The target is shikimate kinase from Chitinophagaceae.

Target sequence: MKIFLIGFMGSGKSYWGRRWAERYGLPFIDLDQQVEQSEHETIAAVFEKKGEAYFRETETSCLRGFSQHESFIMACGGGVPCFHDNIQWMNEQGTTVYLAADPPLLLERLIHEKDKRPLLKELDHPALLSFIENKLSERSVFYNQAKLVLPVNELNENSLSQLVTINQ

Starting minibinder: SNEEDKFLEKKFDFLDIKEDDVKISTTKEMDDFLKDIQKRFDKKVKENPSLAKDEKLTEIFKAELRSLKDLAKAIEIH

The predicted pose of the binder on its target:
């Protein structure tokens, strides 16, 4: 049973992926960590030093390296479904689960009170909201190809129970 | 909307930021916005001796722009 968690940064893929993996006795995989292990670098450094095209190719290679595995829950980076027909490949390999959140909720999670910008506070909220709205609009055509769509505000320990029960 | 216009007018009015300036679609547009904000700030600092003497304000402002740029990059990557 292969489960691929997809969605925007801030949707809770790593948090819920770990909790569900523990609950159902499945290996948890963080694809960003797989890329970092492969490159011996942070993904931010890989993106900066080698560029986006290189990063997306490496990310795809790491993803598709799991074709030989039997079972896992994987947290996928937010861009993974959007490149190299990865959403189609994941849907052929197992079950894609989109953790869906609206832009205001994503903004709230991405801007922590401790990470305040007191000089830019009234500029950064509208600029980031606009950026999130447009980025999500670009990605949603891929995210909505997921086999299962779960609203982030409704997630709990049992959110995958029917999926895991049926496939066993 | 009146609430968003009022919001933009209350902070950094001296930077002359307009409603359309915060309509951002791409990482490039975010980078361009942040560069423009830095340029406007530098101009105001040059024009105001008390601001020019406040090196901590300039350092804090640059750090906040970097923080916003880094968040936009993280959204693109992750």
């Amino acid at each position: 049973m292969k489960i691929f968690l997809i969605g925007f940064m801030g949707s809770g893929k790593s948090y819920w992926g770990r909790r569900w993996a523990e609950r159902y006795g499945l290996p948890f995989i963080d694809l960003d960590q797989q890329v970092e292990q492969s490159e011996h670098e942070t993904i931010a450094a890989v993106f900066e030093k080698k560029g986006e095209a290189y990063f997306r190719e490496t990310e795809t290679s790491c993803l598709r390296g799991f074709s030989q595995h039997e079972s896992f829950i994987m947290a996928c980076g937010g861009g993974v479904p959007c490149f190299h027909d990865n959403i189609q490949w994941m849907n052929e390999q197992g079950t894609t689960v989109y953790l869906a959140a609206d832009p205001p909720l994503l903004l709230e999670r991405l801007i922590h009170e401790k990470d305040k910008r007191p000089l830019l506070k009234e500029l950064d909220h509208p600029a980031l909201l606009s950026f999130i709205e447009n980025k999500l609009s670009e990605r949603s055509v891929f995210y909505n190809q997921a086999k299962l769509v779960l609203p982030v505000n409704e997630l709990n320990e049992n959110s995958l129970s029917q999926l895991v029960t049926i496939n066993q | 909307s009146n609430e968003e216009d009022k919001f933009l007018e209350k902070k950094f009015d001296f930077l002359d930021i307009k409603e359309d300036d915060v309509k951002i679609s791409t990482t490039k547009e975010m980078d361009d916005f942040l560069k423009d904000i830095q340029k406007r700030f530098d101009k105001k600092v040059k024009e105001n001796p008390s601001l020019a003497k406040d090196e901590k304000l300039t350092e804090i402002f640059k750090a906040e722009l970097r923080s916003l740029k880094d968040l936009a990059k993280a959204i693109e990557i992750h």

The structures here are computed, and every binding effect is a prediction drawn from them rather than a measurement.

## Variant 1: positions 64 and 77

With the binder mutated E to D at position 64 and I to Q at position 77, predicted affinity is essentially neither gained nor lost. The shorter D64 keeps its packing and hydrogen bond with target L120 but lets go of R117 and L119. Q77 still lies against target I43 and F47 and adds A44, while giving up F55 and a backbone hydrogen bond to R56. Both positions seem to have some slack, and the starting design remains the running best.

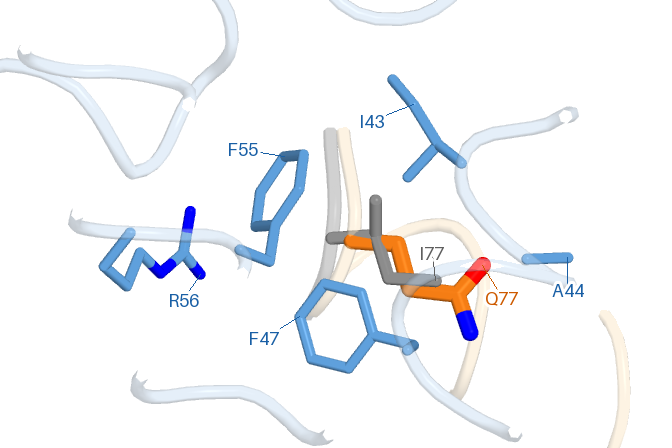
I to Q at position 77, old side chain gray and new orange, with target I43, A44, F47, F55 and R56 in blue. These views use one predicted model apiece and draw its polar contacts as dashes; the text goes by what most predictions agree on, which may be fewer bonds.

## Variant 2: positions 74 and 78

Our model suggests that A to M at position 74 with H to Q at position 78 hardly affects recognition of the target. M74 rests on target M9, as alanine does. Q78 loses the hydrogen bond to target D32 but keeps the I43 contact and the backbone pairing with G78, so histidine appears dispensable. Neither mutation is kept.

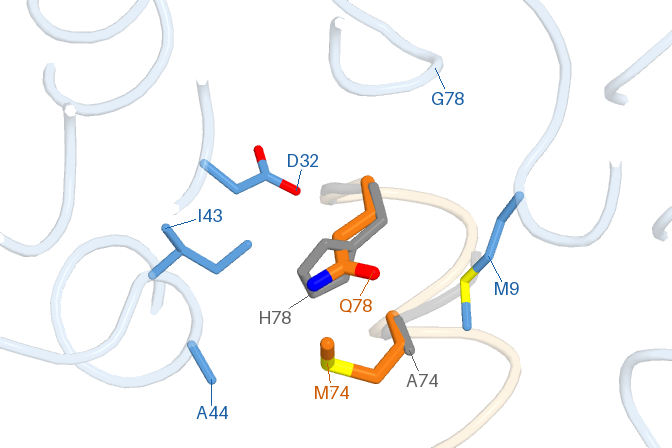
H to Q at position 78 and A to M at position 74, with target M9, D32, I43 and G78.

## Variant 3: positions 24 and 64

With I to R at position 24 and E to P at position 64, predicted engagement of the target wanes sharply. No reliable bound arrangement emerges, so only the old contacts offer clues. Binder I24 sits against target A127 and F131, a nonpolar spot that probably suits arginine poorly. Proline cannot reproduce the hydrogen bonds from binder E64 to the backbone of target L119 and L120, and may distort the binder's fourth helix. Either could be responsible, and both are dropped.

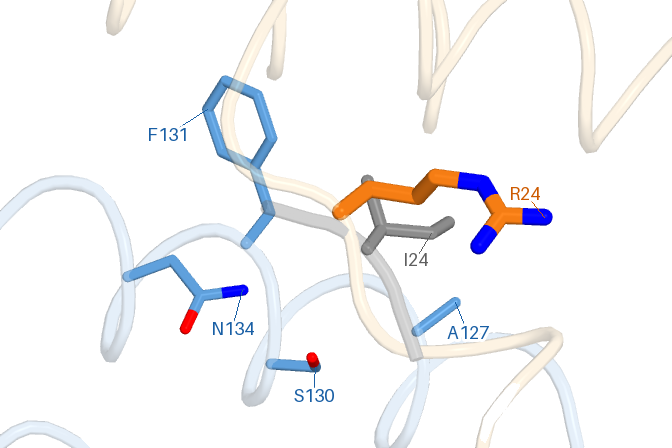
I to R at position 24, with target A127, S130, F131 and N134.

## Variant 4: positions 7 and 9

After F to Y at position 7 and E to K at position 9, computed affinity is about where it was. Neither aromatic residue at position 7 holds a lasting contact with the target. K9 gains a salt bridge to target E122, but such pairs often earn little because water competes for both charges. The running best stands.

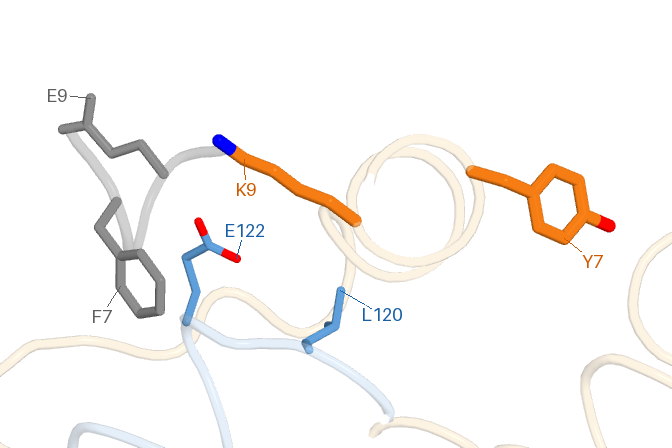
E to K at position 9 and F to Y at position 7, with target L120 and E122 and the old binder overlaid on the new pose.

## Variant 5: positions 24 and 64

Our model suggests that I to T at position 24 with E to W at position 64 hinders recognition. T24 keeps the loop's backbone hydrogen bonds but replaces nonpolar packing on target A127 and F131 with hydrogen bonds to their backbone. W64 leans on target L123, abandoning glutamate's contacts with R117, L119 and L120. Either loss could explain the setback, and the pair is discarded.

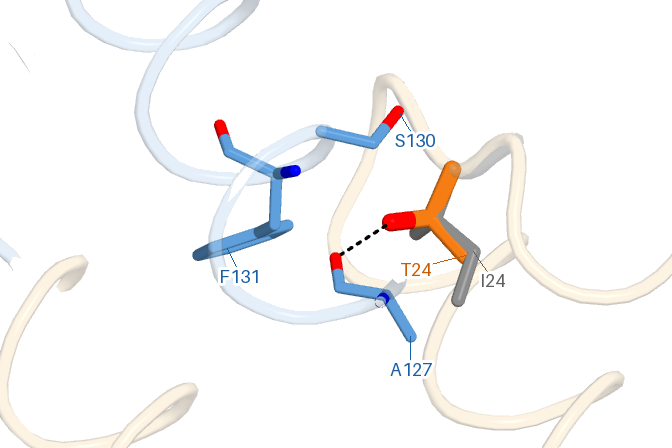
I to T at position 24, with target A127, S130 and F131.

## Variant 6: positions 65 and 72

Modelled engagement falls steeply for the variant carrying L to W at position 65 and A to G at position 72. Binder L65 touches target L120, whereas the bulky tryptophan finds no stable partner. Without alanine's methyl group, G72 only grazes target F131, and binder M30 also loses target A127. Lost packing and glycine's tendency to loosen helices are both plausible causes. Neither mutation goes forward.

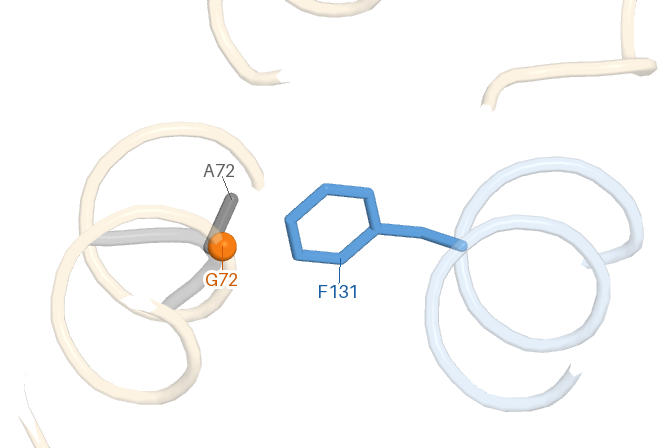
A to G at position 72, with target F131.

## Variant 7: positions 60 and 68

Expected affinity shows no real gain or loss from I to P at position 60 and L to M at position 68. P60 still meets target L119 and seems tolerated despite its place in a helix. M68 keeps target D124 but loses L128, while binder K11 and F12 pick up contacts with target L119, L120 and E122, perhaps compensating. The starting design is still the running best.

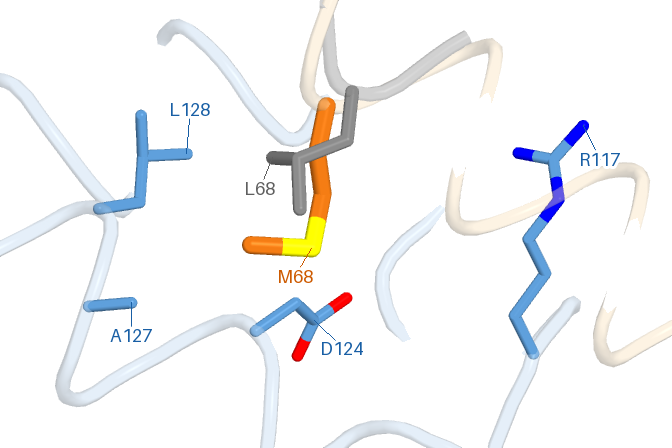
L to M at position 68, with target R117, D124, A127 and L128.

## Variant 8: positions 57 and 71

The model indicates that L to I at position 57 with L to F at position 71 impairs recognition. I57 slips off target L119. F71 retains target L110 and L128 and also reaches I111 and K114, yet binder I24 and F61 lose their packing on target F131 and L120, respectively. The larger ring may gain locally while unsettling the fit elsewhere, though position 57 could equally be at fault. Both are set aside.

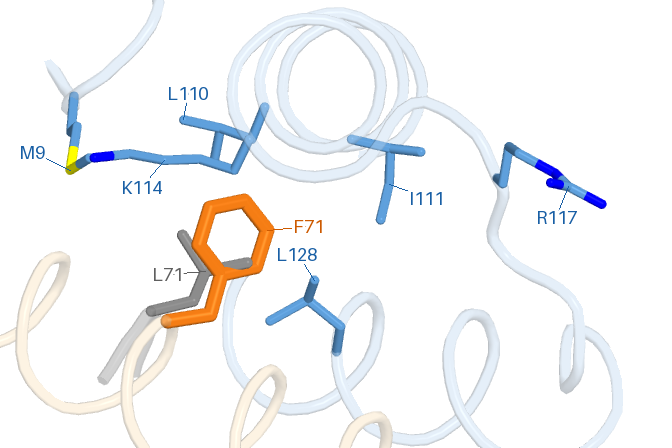
L to F at position 71, with target L110, I111, K114 and L128.

## Variant 9: positions 75 and 77

With I to K at position 75 and I to R at position 77, predicted engagement drops heavily. The isoleucines cover two hydrophobic patches on the target: F8, L110 and F131 for position 75, and I43, F47 and F55 for position 77. The variant docks differently, with both new side chains just brushing target F83. The cost of burying charge in those patches is a likely reason, and the pair is rejected.

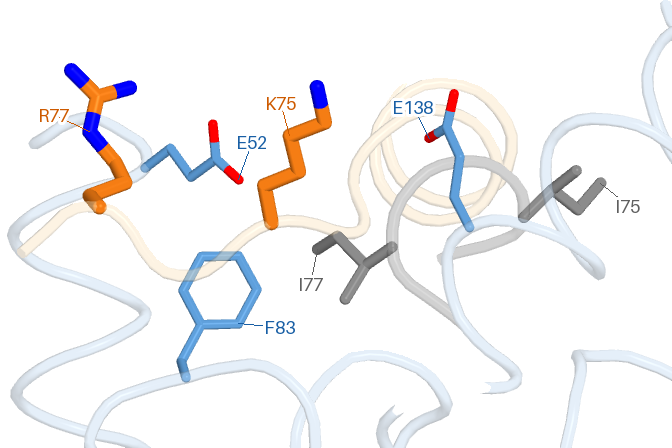
I to K at position 75 and I to R at position 77, with target E52, F83 and E138 and the old binder overlaid on the new pose.

## Variant 10: positions 68 and 70

As a result of L to Q at position 68 and D to E at position 70, predicted affinity is gained. Q68 stays on target L128 and leaves D124, while position 70 has no persistent contact before or after. Binder I75 adds target I132 and binder F12 adds target P126, although some packing on target L119, L120 and L123 disappears.

These contacts do not clearly explain the gain. Glutamate generally favors helices more than aspartate does, which may help, but neither mutation is tested alone. Both enter the new running best.

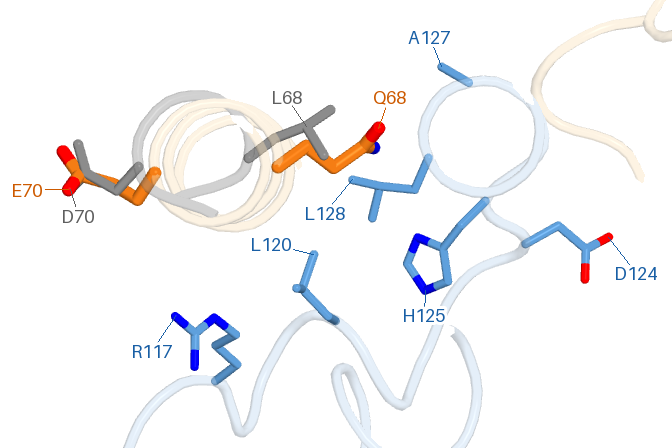
L to Q at position 68 and D to E at position 70, with target R117, D124, H125 and L128.

## Variant 11: positions 17 and 64

Our model suggests that I to V at position 17 with E to Y at position 64 enhances recognition. In the running best, binder E64 now lies against target L120 and L123 and hydrogen bonds to H125. Y64 keeps both leucines, packs against H125 and hydrogen bonds to the backbone of target D124. Neither residue at position 17 makes a consistent contact.

Tyrosine is therefore the likelier contributor, offering this target loop both a ring and a hydroxyl group. The earlier tryptophan reaches only L123, though in a different background and beside another mutation. Both V17 and Y64 join the running best.

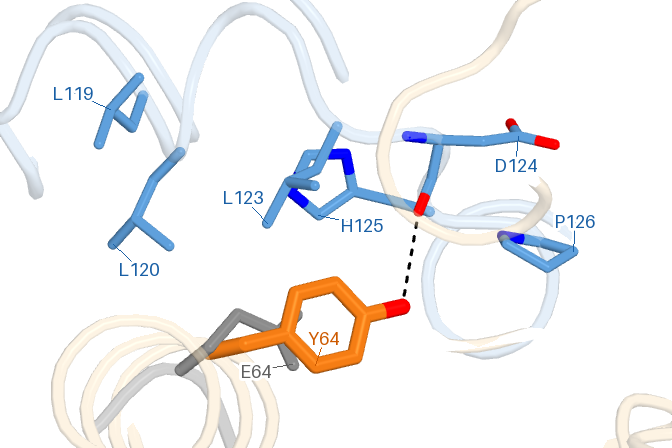
E to Y at position 64, with target L120, L123, D124 and H125.

## Variant 12: positions 9 and 19

Computed engagement persists almost unchanged with E to K at position 9 and E to K at position 19. K9 removes a like-charge encounter with target D124 and touches E122. K19 gains target L129 and a salt bridge to E133. Losses elsewhere, including the backbone hydrogen bond from binder E76 to target R139, may cancel these gains. Neither lysine is kept.

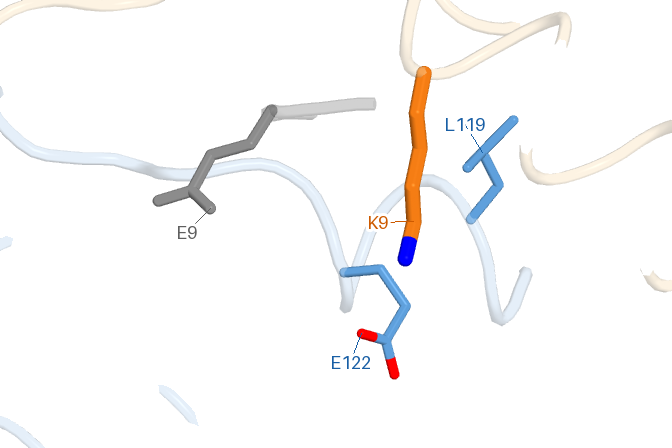
E to K at position 9, with target L119 and E122 and the old binder overlaid on the new pose.

## Variant 13: positions 75 and 76

As a result of I to E at position 75 and E to A at position 76, much of the predicted affinity is lost. The model cannot place this binder with any certainty. Glutamate would put a charge where binder I75 nestles among target F8, L110, F131 and I132, and alanine cannot form the salt bridge from binder E76 to target K135. Both charges have now fared badly at position 75, although each comes with a second mutation. The running best is unchanged.

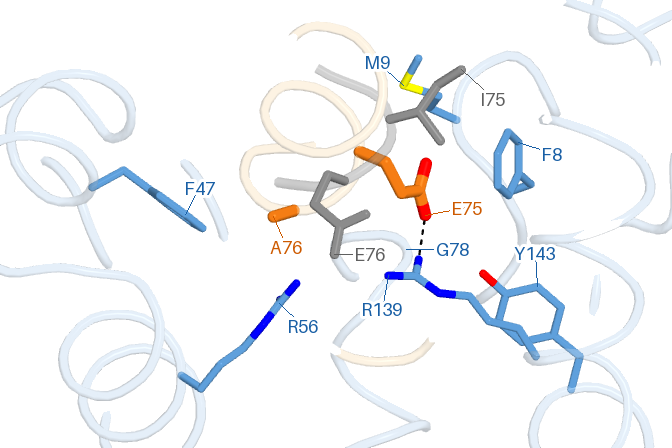
I to E at position 75 and E to A at position 76, with target F8, M9, F47, R56 and R139.

## Variant 14: positions 29 and 63

According to the model, E to D at position 29 with A to S at position 63 has little effect on recognition. Position 29 has no regular target partner either way. S63 keeps target L120 and turns alanine's packing against target R117 into a hydrogen bond, apparently an even trade. The pair is not adopted.

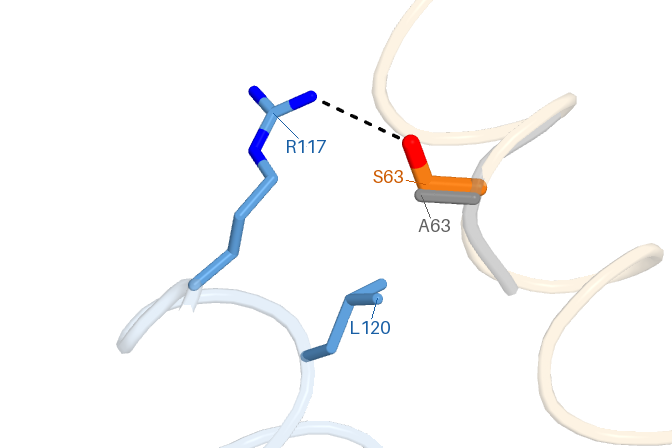
A to S at position 63, with target R117 and L120.

## Variant 15: positions 27 and 59

Predicted engagement holds roughly steady for the variant with T to W at position 27 and E to W at position 59. Binder T27 sits against target F131, which the much larger W27 only skims. W59 settles onto target R117, which glutamate scarcely reaches. The added bulk brings no evident net benefit, and the running best stays.

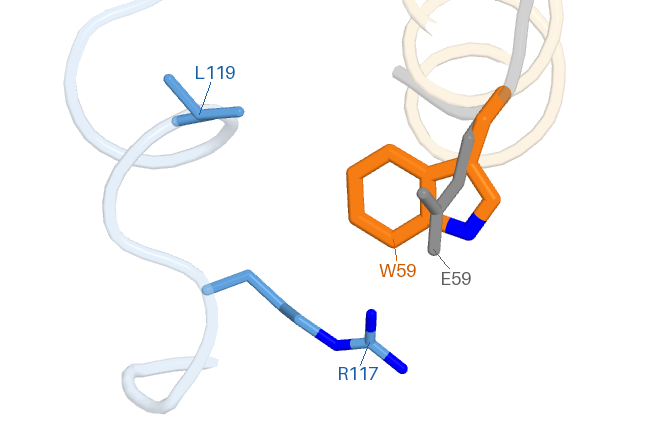
E to W at position 59, with target R117 and L119.

## Variant 16: positions 59 and 76

Combining E to W at position 59 with E to R at position 76 produces a large loss of predicted affinity. W59 again rests on target R117, and since the previous variant tolerates it, suspicion falls on R76. Arginine turns an unfavorable approach to target E52 into a salt bridge and touches F47, but forfeits the salt bridge to K135 and a backbone hydrogen bond to R139.

Other variants lose that R139 bond without harm. The likelier problem is losing target K135, or placing a positive charge near target R56, K135 and R139. Neither mutation is retained.

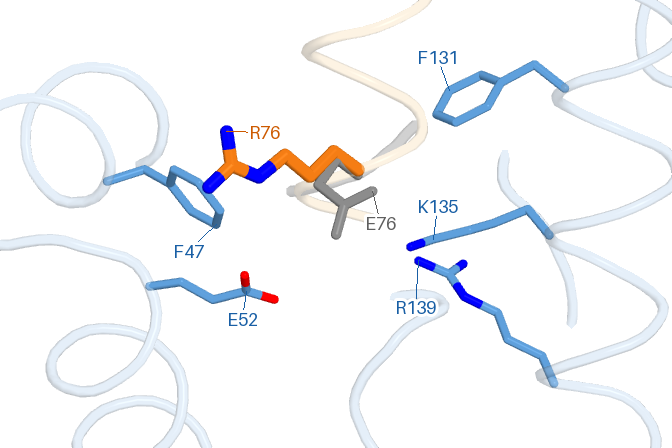
E to R at position 76, with target F47, E52, K135 and R139.

## The overall best

The best design carries I to V at position 17, E to Y at position 64, L to Q at position 68 and D to E at position 70. It is predicted to bind better than the start, and its interface is modelled with confidence.

Final sequence: SNEEDKFLEKKFDFLDVKEDDVKISTTKEMDDFLKDIQKRFDKKVKENPSLAKDEKLTEIFKAYLRSQKELAKAIEIH

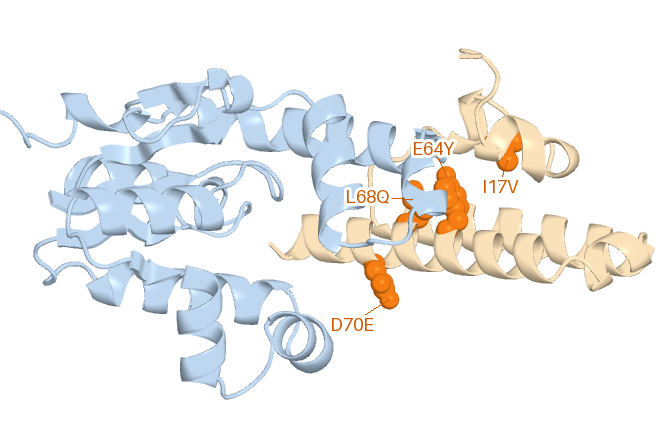
The final complex, target pale blue and binder pale orange, with side chains that differ from the start as orange spheres.

## What this target wants

Because the mutations come in pairs, single-position preferences are inferences. The predictions favor a binder whose fourth helix ends with a hydrophobic residue at position 75, against target F8, L110, F131 and I132, and an acidic one at position 76, paired with target K135. They also favor keeping binder I24 and A72 against target F131, with the backbone of position 24 hydrogen bonded to that target helix.

Facing the target stretch from L120 to L128, the preferred combination has tyrosine at position 64 and glutamine at position 68. Binder positions 63, 74, 77 and 78 are more forgiving, accepting serine, methionine, glutamine and glutamine, respectively.

The predictions argue against charge at position 75, arginine at positions 24, 76 or 77, threonine at 24, isoleucine at 57, proline or tryptophan at 64, large aromatics at 65 or 71, and glycine at 72. Extra salt bridges from positions 9 and 19 bring no clear predicted gain, so preserving the hydrophobic fit and the acid at position 76 comes first.